Side-chain replacements in a nanobody against a Ref family nuclease

The target is a Ref family recombination enhancement nuclease from Alphaproteobacteria, possibly one domain of it.

Target sequence: MNKPLRRTPMRRKSKKRAAREASPEGREDAEYLAKVHNLPCVICEGFGMTQNSPTEAHHVKSGRFGKDRTPDKMAIPLCHSHHNKLRPYPGDEDKIGYHNAQATWESLYGEDHEYSAATRDRIERMMF

Starting nanobody, numbered sequentially along the chain: EVQLVESGGGLVQAGGSLRLSCVASGIIVSSSPMAWYRQPPGNERDWVATISRDITFYADSVKGRFTVSRDNAKNTLYLQMNSLEPEDTATYYCWDVLSLIWGQGTLVTVSS

Folding the sequences together gives this model.
């Protein structure tokens, strides 16, 4: 499942991606994503579950139109088991990963984009 | 501005019942997962129940005794608490899961 453990050749990023990452906006977005990783999973917190896996930044999928990429400031904190459950964590057997079963996740917790506004507000209040 | 105002707390003897209310403004209660938490004296806030769409979730300690519901016409969340025990003594808070806004809390004291 994982990539080979041996070293692979370094991959080049596009000139557009590199320029964005160096920009003030790109740095602000990277700081935002880093702060998302430090928040509790919004599903564990909202639905009274113990969080047993690390928080990941989930770029929301609902609420988008066309082929535009989800902005980094729309990302929400989901633990691994609620995001893309690729590894088992003890105690998470009944947790539903968004990417594993989107329709089931949405039937239980609502649409993922609905969690973005408060996530942004929480991060902006952190002053980090 | 989102506001949540709890009421209905008070002193009750063990085995009794209470219904808590949480009146919301600035949000539509039926459009958000809504939760009840409680904070026993000297302890951290503990999750009690969540209602999301038509699905309810309960902490094991209250399952079968507490019922979360809502009245959409009054934009109000309810917690019906039956068979109360002294261990249920706490300040009860409603919480809007999507906006992360808490109410001010309402105190429930269960005497033996």
């Amino acid at each position: 499942m994982n990539k080979p453990l041996r070293r692979t050749p370094m991959r080049r990023k596009s000139k557009k991606r590199a320029a964005r990452e160096a920009s003030p906006e790109g740095r602000e977005d990277a700081e935002y994503l880093a702060k998302v990783h430090n928040l509790p999973c919004v599903i564990c917190e909202g639905f009274g579950m113990t969080q047993n896996s690390p928080t990941e930044a989930h770029h929301v999928k609902s609420g988008r139109f066309g082929k535009d990429r989800t902005p980094d400031k729309m990302a929400i904190p989901l633990c691994h088991s609620h995001h893309n459950k690729l590894r088992p964590y003890p105690g998470d057997e009944d947790k539903i990963g968004y990417h594993n079963a989107q329709a089931t996740w949405e039937s239980l917790y609502g649409e993922d984009h609905e969690y973005s506004a408060a996530t942004r507000d929480r991060i902006e209040r952190m002053m980090f | 501005e989102v506001q949540l105002v709890e009421s209905g707390g008070g002193l009750v003897q063990a085995g009794g019942s209470l219904r808590l209310s949480c009146v919301a403004s600035g949000i539509i209660v039926s459009s958000s997962p809504m939760a009840w938490y409680r904070q026993p004296p000297g302890n951290e806030r503990d999750w009690v129940a969540t209602i999301s769409r038509d699905i309810t979730f309960y902490a094991d300690s209250v399952k079968g005794r507490f019922t979360v519901s809502r009245d959409n016409a009054k934009n109000t969340l309810y917690l019906q608490m039956n068979s109360l025990e002294p261990e249920d003594t706490a300040t009860y808070y409603c919480w809007d899961v999507l906006s992360l806004i808490w109410g001010q809390g309402t105190l429930v004291t269960v005497s033996s």

Every structure and binding outcome here comes from computation, not from measurement.

Variant 1. The nanobody takes threonine in place of Ser52 and valine in place of Ile55, both in CDR2. Its predicted interface is far worse than that of the starting design, which remains the current lead. In the lead, Ser52 rests against target Phe47 and hydrogen-bonds to the backbone of target Leu108, while Ile55 packs against that leucine. The variant finds no reliable binding position. Threonine may crowd the site, or valine may be too short.

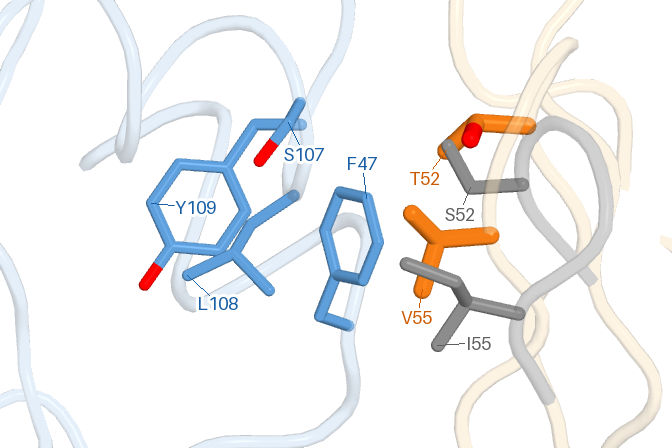
Thr52 and Val55 near target Phe47 and Leu108, with old side chains in gray, new ones in orange and target residues in blue. Only one of the repeated predictions is pictured each time, with dashes for its possible hydrogen bonds; only those that persist from model to model count as bonds in the text.

Variant 2. With valine in place of Pro33 in CDR1, the nanobody is predicted to be an improved binder and becomes the current lead. Both residues lie against target Phe47, so the contacts alone do not explain the gain. Valine's branched hydrocarbon may fit the aromatic ring better, or removing proline may relax the backbone.

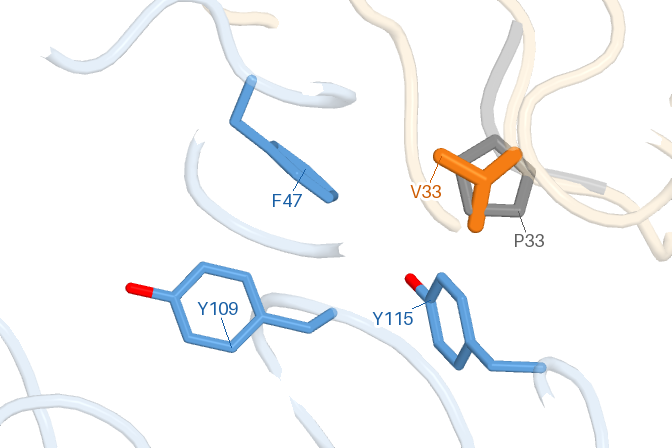
Valine in place of Pro33, with target Phe47, Tyr109 and Tyr115.

Variant 3. Lysine in place of Thr50 in CDR2, together with isoleucine in place of Leu100 in CDR3, is modelled as performing far worse than the current lead. Thr50 normally hydrogen-bonds to the backbone of target Gly46 and touches Phe47, while Leu100 sits by the target helix bearing Ala118. No dependable complex emerges. A long, charged lysine seems the more disruptive replacement, though the pair cannot be separated.

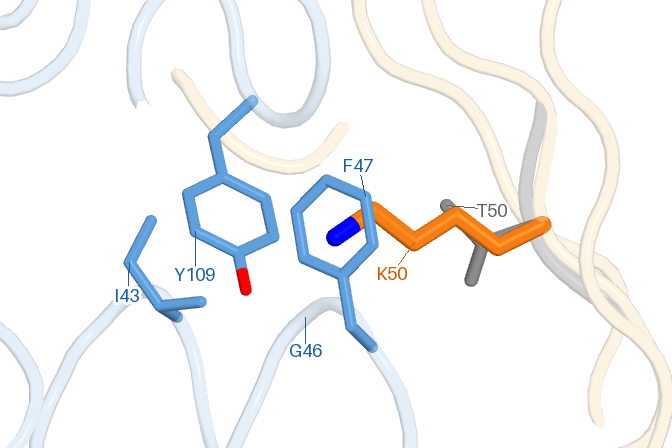
Lysine in place of Thr50, overlaid on the earlier design's pose, with target Ile43, Gly46, Phe47 and Tyr109.

Variant 4. For tyrosine in place of Phe57 in CDR2, the prediction is a loss of affinity. Phe57 packs against target Phe47 and Leu108. Tyrosine keeps the Phe47 contact but trades the leucine packing for a hydrogen bond to the Leu108 backbone, and binder Ser52 loses its own bond there. The added hydroxyl appears to displace an existing interaction, so the lead keeps phenylalanine.

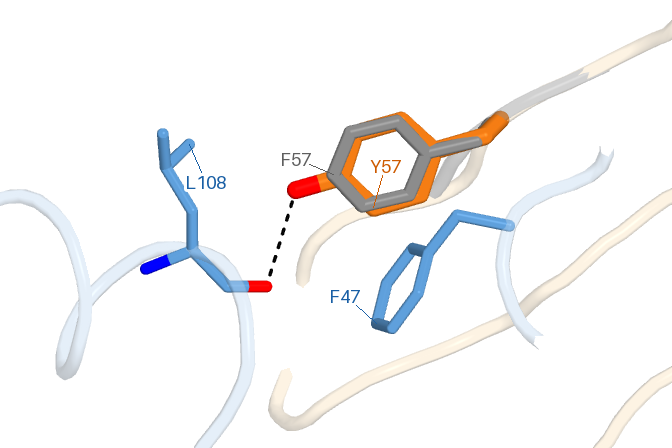
Tyrosine in place of Phe57, with target Phe47 and Leu108.

Variant 5. Phenylalanine in place of Trp95 and tyrosine in place of Ser99, both in CDR3, give a predicted interface far poorer than the current lead's. Trp95 covers target Glu45 and Gly46, whereas the smaller ring makes no lasting contact. Tyr99, like the serine, only grazes target Ala118. The lost packing is the visible difference, but it need not be the cause, and neither replacement is kept.

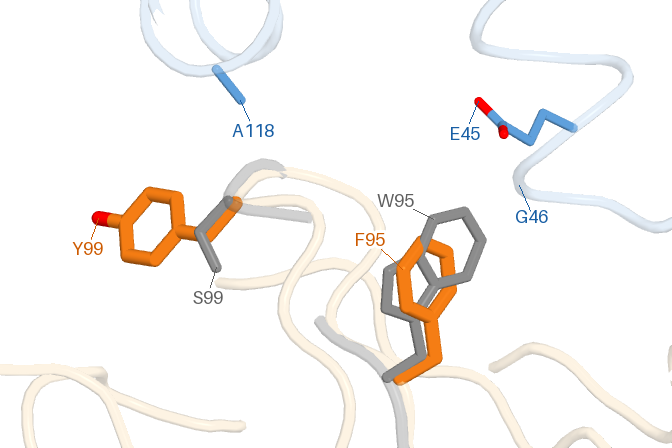
Phe95 and Tyr99, with target Glu45, Gly46 and Ala118.

Variant 6. Carrying tyrosine in place of Thr50 and phenylalanine in place of Ser52, the nanobody behaves computationally as a severely compromised binder. It has no convincing placement on the target. The original small hydroxyl side chains flank target Phe47 and reach the backbone at Gly46 and Leu108. Two aromatic rings probably cannot fit so close to the target's main chain.

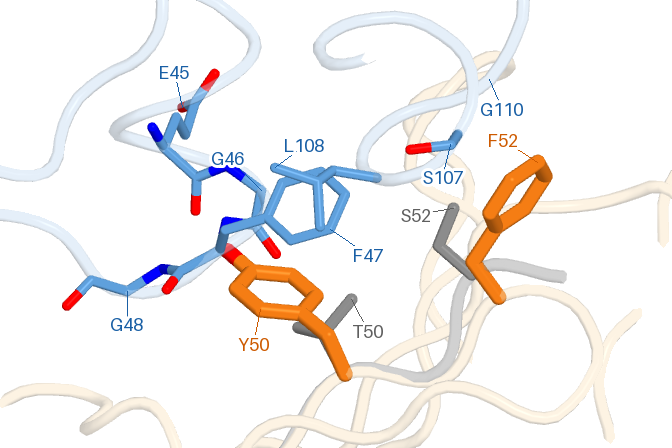
Tyr50 and Phe52, overlaid on the earlier design's pose, with target Gly46, Phe47 and Leu108.

Variant 7. With methionine in place of Val97 and asparagine in place of Leu98, the design is predicted to perform far below the current lead. In the lead's CDR3, Val97 sits on target Gly46, and Leu98 lies against target Glu114 and Tyr115. The variant does not settle into a credible complex. Methionine may be too long for the close approach to glycine, or asparagine may offer too little nonpolar surface.

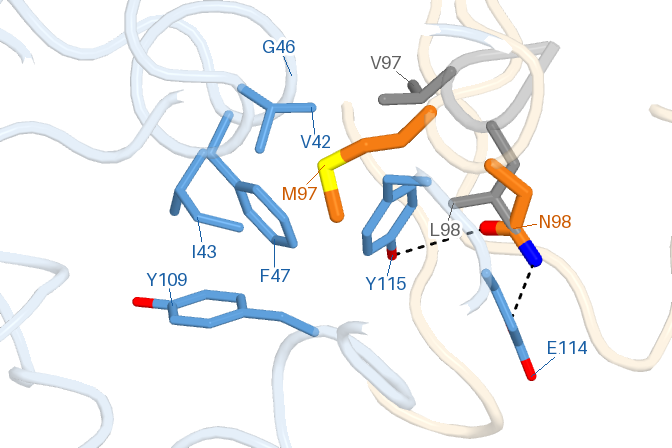
Met97 and Asn98, with target Gly46, Glu114 and Tyr115.

Variant 8. Phenylalanine in place of Leu98 and arginine in place of Ser99 bring a predicted gain of affinity, making this the current lead. Phe98 meets the same target residues as leucine, Glu114 and Tyr115, plausibly over a broader face. Arg99 only brushes target Ala118, though its charge could suit the nearby glutamates. The gain belongs to the pair, and it comes even though binder Trp95 loses its packing on target Glu45 and Gly46.

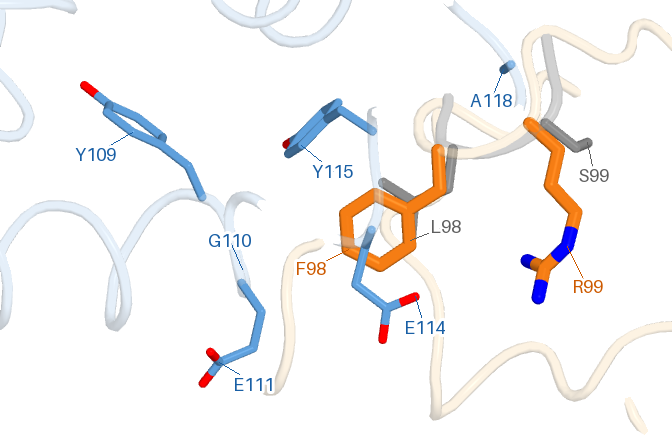
Phe98 and Arg99, with target Glu111, Glu114, Tyr115 and Ala118.

Variant 9. With asparagine in place of Ser52 and tryptophan in place of Leu100, the modelled interface roughly equals that of the current lead, which stays. Asn52 preserves the hydrogen bond to the target's Leu108 backbone but gives up packing on Phe47. Trp100 lies against target Arg122, where leucine touched Ala118. Binder Arg53 gains a bond to the target's Ser107 backbone, and Trp95 recovers its packing. Gains and losses may simply cancel.

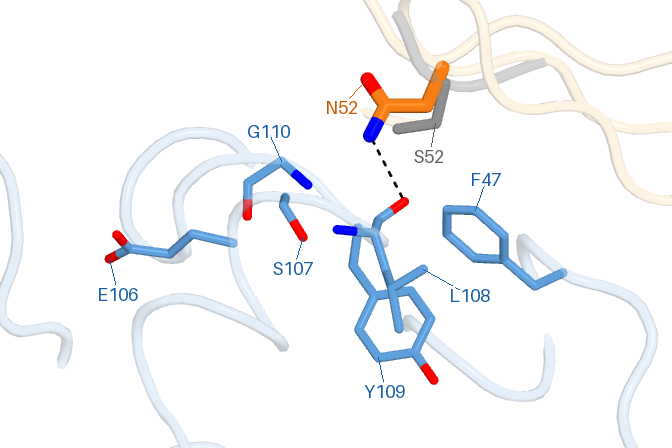
Asparagine in place of Ser52, with target Phe47, Ser107 and Leu108.

Variant 10. Aspartate in place of Ser52 yields what is predicted to be a badly weakened binder. No trustworthy binding position remains, so serine stays. Aspartate is about the size of the asparagine tolerated in variant 9, which points to chemistry more than bulk. It is negatively charged and cannot donate a hydrogen bond, making it a poor neighbor for the backbone carbonyl of target Leu108 and the nonpolar ring of Phe47.

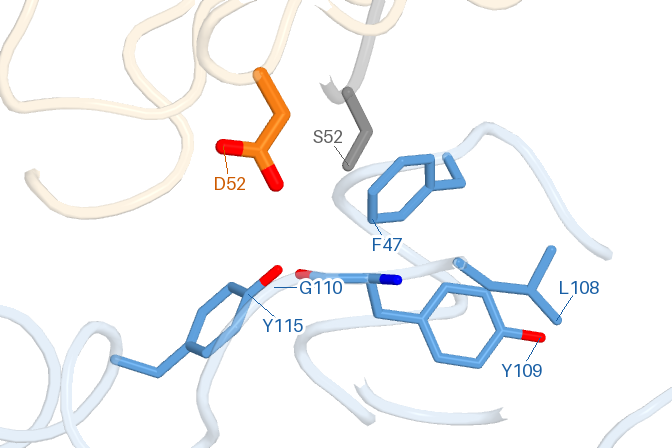
Aspartate in place of Ser52, with target Phe47, Leu108 and Tyr109.

Variant 11. Against the target, the design with isoleucine in place of Thr50 and lysine in place of Arg99 is expected to perform far worse than the current lead. Its position on the target is unresolved. Lysine conserves the charge at a site that hardly meets target Ala118. Isoleucine is the likelier cause, since it adds bulk beside target Phe47 and removes the hydroxyl that bonds to the Gly46 backbone.

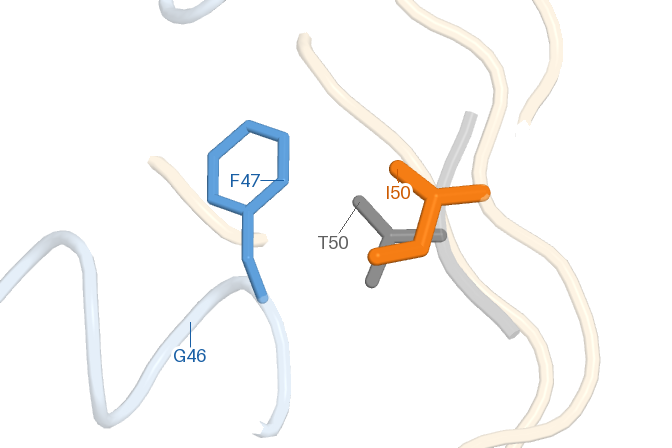
Isoleucine in place of Thr50, with target Gly46 and Phe47.

Variant 12. For phenylalanine in place of Thr50, the predicted outcome is a large loss of affinity. Again no reliable complex forms, and this time the replacement stands alone. Lysine, tyrosine, isoleucine and phenylalanine are all larger than threonine, and none can reproduce its short reach to the backbone of target Gly46. The shared outcome suggests a tight space beside target Phe47 that suits a small hydrogen-bond donor.

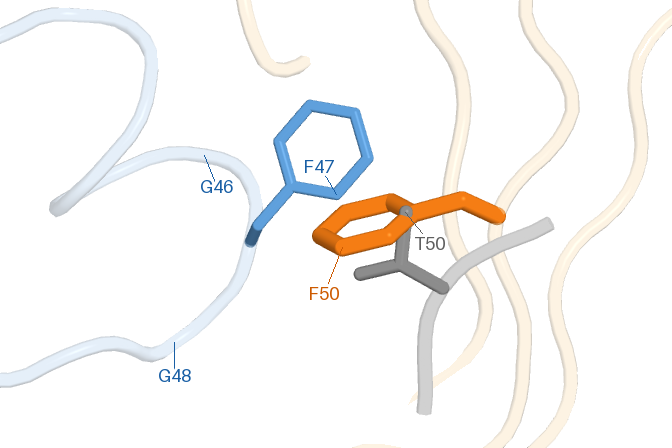
Phenylalanine in place of Thr50, with target Gly46, Phe47 and Gly48.

Variant 13. Tyrosine in place of Phe98 and asparagine in place of Leu100 give a better predicted interface, and this becomes the current lead. Tyr98 retains the packing on target Glu114 and Tyr115 and adds a hydrogen bond to the backbone of Glu111, in a target loop. Asn100 relinquishes leucine's packing on target Ala118 and just skims that residue and Arg122. Binder Arg53 now forms a salt bridge with Glu111, and Trp95 packs on target Glu45 and Gly46 again. The new hydroxyl is an appealing explanation, but it is not tested separately.

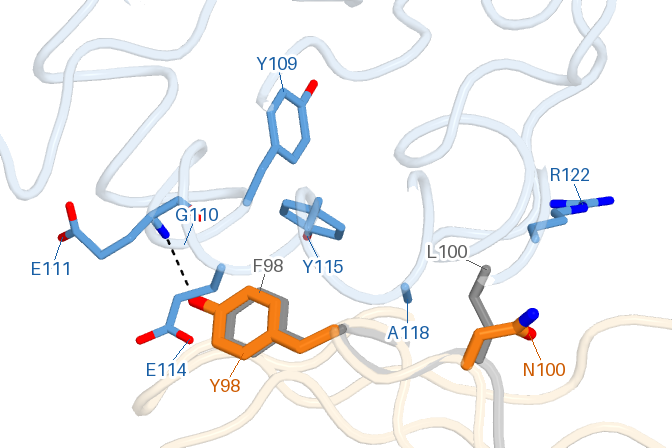
Tyr98 and Asn100, with target Glu111, Glu114, Tyr115, Ala118 and Arg122.

Variant 14. With alanine in place of Ser52 and tyrosine in place of Phe57, the nanobody is modelled as a binder comparable to the current lead, which is retained. Both new residues touch target Phe47. Alanine cannot bond to the target's Leu108 backbone, but Tyr57 does, at the cost of its packing on that leucine. Compared with variant 4, this suggests that one donor there is enough. CDR3 also gains contacts with target Tyr115 and Ala118, which may offset any loss.

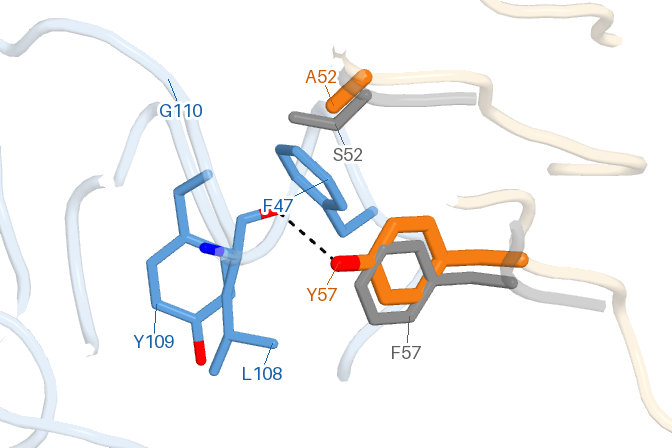
Ala52 and Tyr57, with target Phe47 and Leu108.

Variant 15. The design with lysine in place of Trp95 and arginine in place of Tyr98 is predicted to perform worse than the current lead and is dropped. Lys95 has no stable contact where tryptophan covered target Glu45 and Gly46. Arg98 still lies along target Glu114 and Tyr115 but lacks the bond to the Glu111 backbone. The binder's Arg53 salt bridge and Phe57's packing on target Leu108 also disappear. Placing positive charges near glutamates apparently does not make up for these losses.

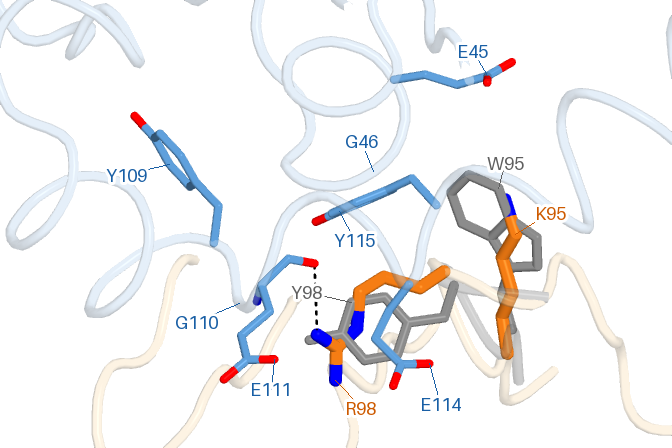
Lys95 and Arg98, with target Glu45, Gly46, Glu111, Glu114 and Tyr115.

Variant 16. Asparagine in place of Ile55 and arginine in place of Phe57 leave predicted affinity about unchanged, so the current lead stands. Asn55 stays against target Leu108 and adds a bond to its backbone. Arg57 leaves that leucine, packs on target Phe47 and Met49, and bonds to the Phe47 backbone. Binder Asp54 picks up target Ser107, while Arg53 loses its bond to the target's Glu106 backbone. This edge seems to accept polar residues, perhaps because the new bonds only repay the cost of shedding water.

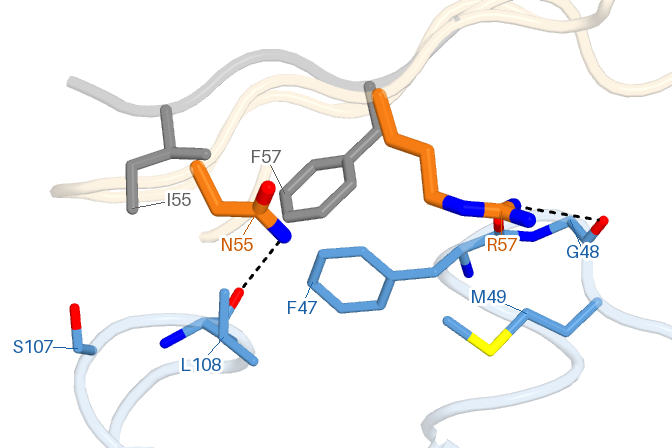
Asn55 and Arg57, with target Phe47, Met49, Ser107 and Leu108.

Variant 17. Glutamine in place of Tyr98 makes the predicted interface worse than the current lead's, and tyrosine stays. Gln98 keeps both the bond to the target's Glu111 backbone and the packing on Glu114 and Tyr115, and binder Arg99 even gains a salt bridge to Glu114. However, binder Arg53 loses its bond to target Glu106, and Phe57 comes away from target Leu108. A rigid ring may fill this site and steady the wider interface better than a flexible amide.

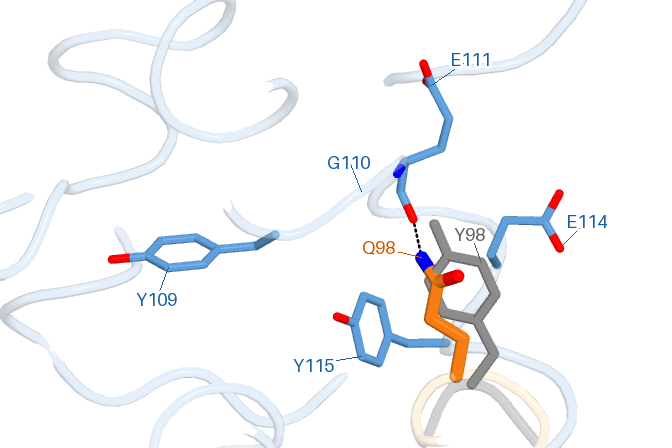
Glutamine in place of Tyr98, with target Glu111, Glu114 and Tyr115.

Variant 18. With phenylalanine in place of Trp95, the nanobody is predicted to be an essentially equivalent binder, and the current lead is unchanged. The packing on target Glu45 and Gly46 goes, while binder Tyr98 gains contact with target Gly110. Trp95 therefore seems to contribute little here. The large drop in variant 5 may reflect Tyr99 or the different CDR3 of that earlier lead.

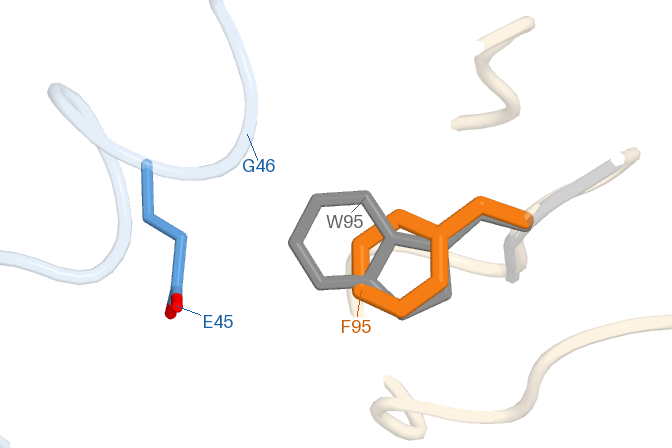
Phenylalanine in place of Trp95, with target Glu45 and Gly46.

The best design overall is variant 13, which differs from the start by Val33, Tyr98, Arg99 and Asn100. It is predicted to bind far better than the starting nanobody, with a confidently modelled interface.

Final sequence: EVQLVESGGGLVQAGGSLRLSCVASGIIVSSSVMAWYRQPPGNERDWVATISRDITFYADSVKGRFTVSRDNAKNTLYLQMNSLEPEDTATYYCWDVYRNIWGQGTLVTVSS

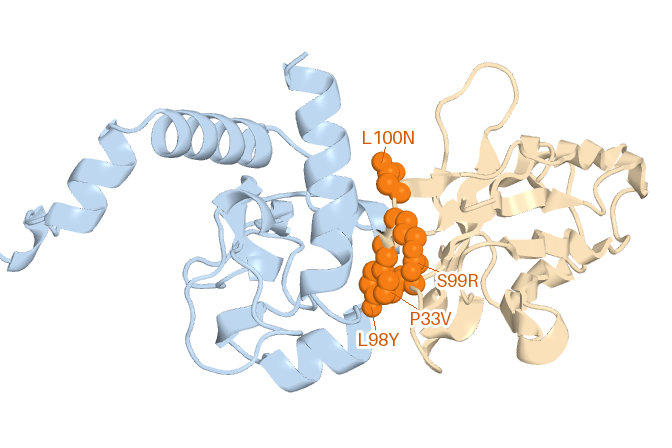
The final complex, with the target in pale blue, the binder in pale orange and side chains that differ from the start as orange spheres.

The predictions favor a binder that surrounds target Phe47 and hydrogen-bonds to the exposed backbone nearby. Val33, Phe57 and framework Trp47 supply nonpolar packing on that ring, while framework Tyr37 bonds to the target's Glu45 backbone and Val97 sits on Gly46. Binder position 50 is best left as threonine. Position 52 suits a small, neutral residue, with either it or position 57 bonding to the backbone of target Leu108.

They also favor an aromatic residue at binder position 98, against target Glu114 and Tyr115. Tyrosine there reaches the backbone of target Glu111, whose side chain pairs with binder Arg53. Positions 55, 57, 95 and 100 allow some variation, though mostly shown in paired replacements. The choices to avoid are bulk at position 50, aspartate at 52, tyrosine at 57 alongside Ser52, and a flexible polar side chain in place of the ring at 98.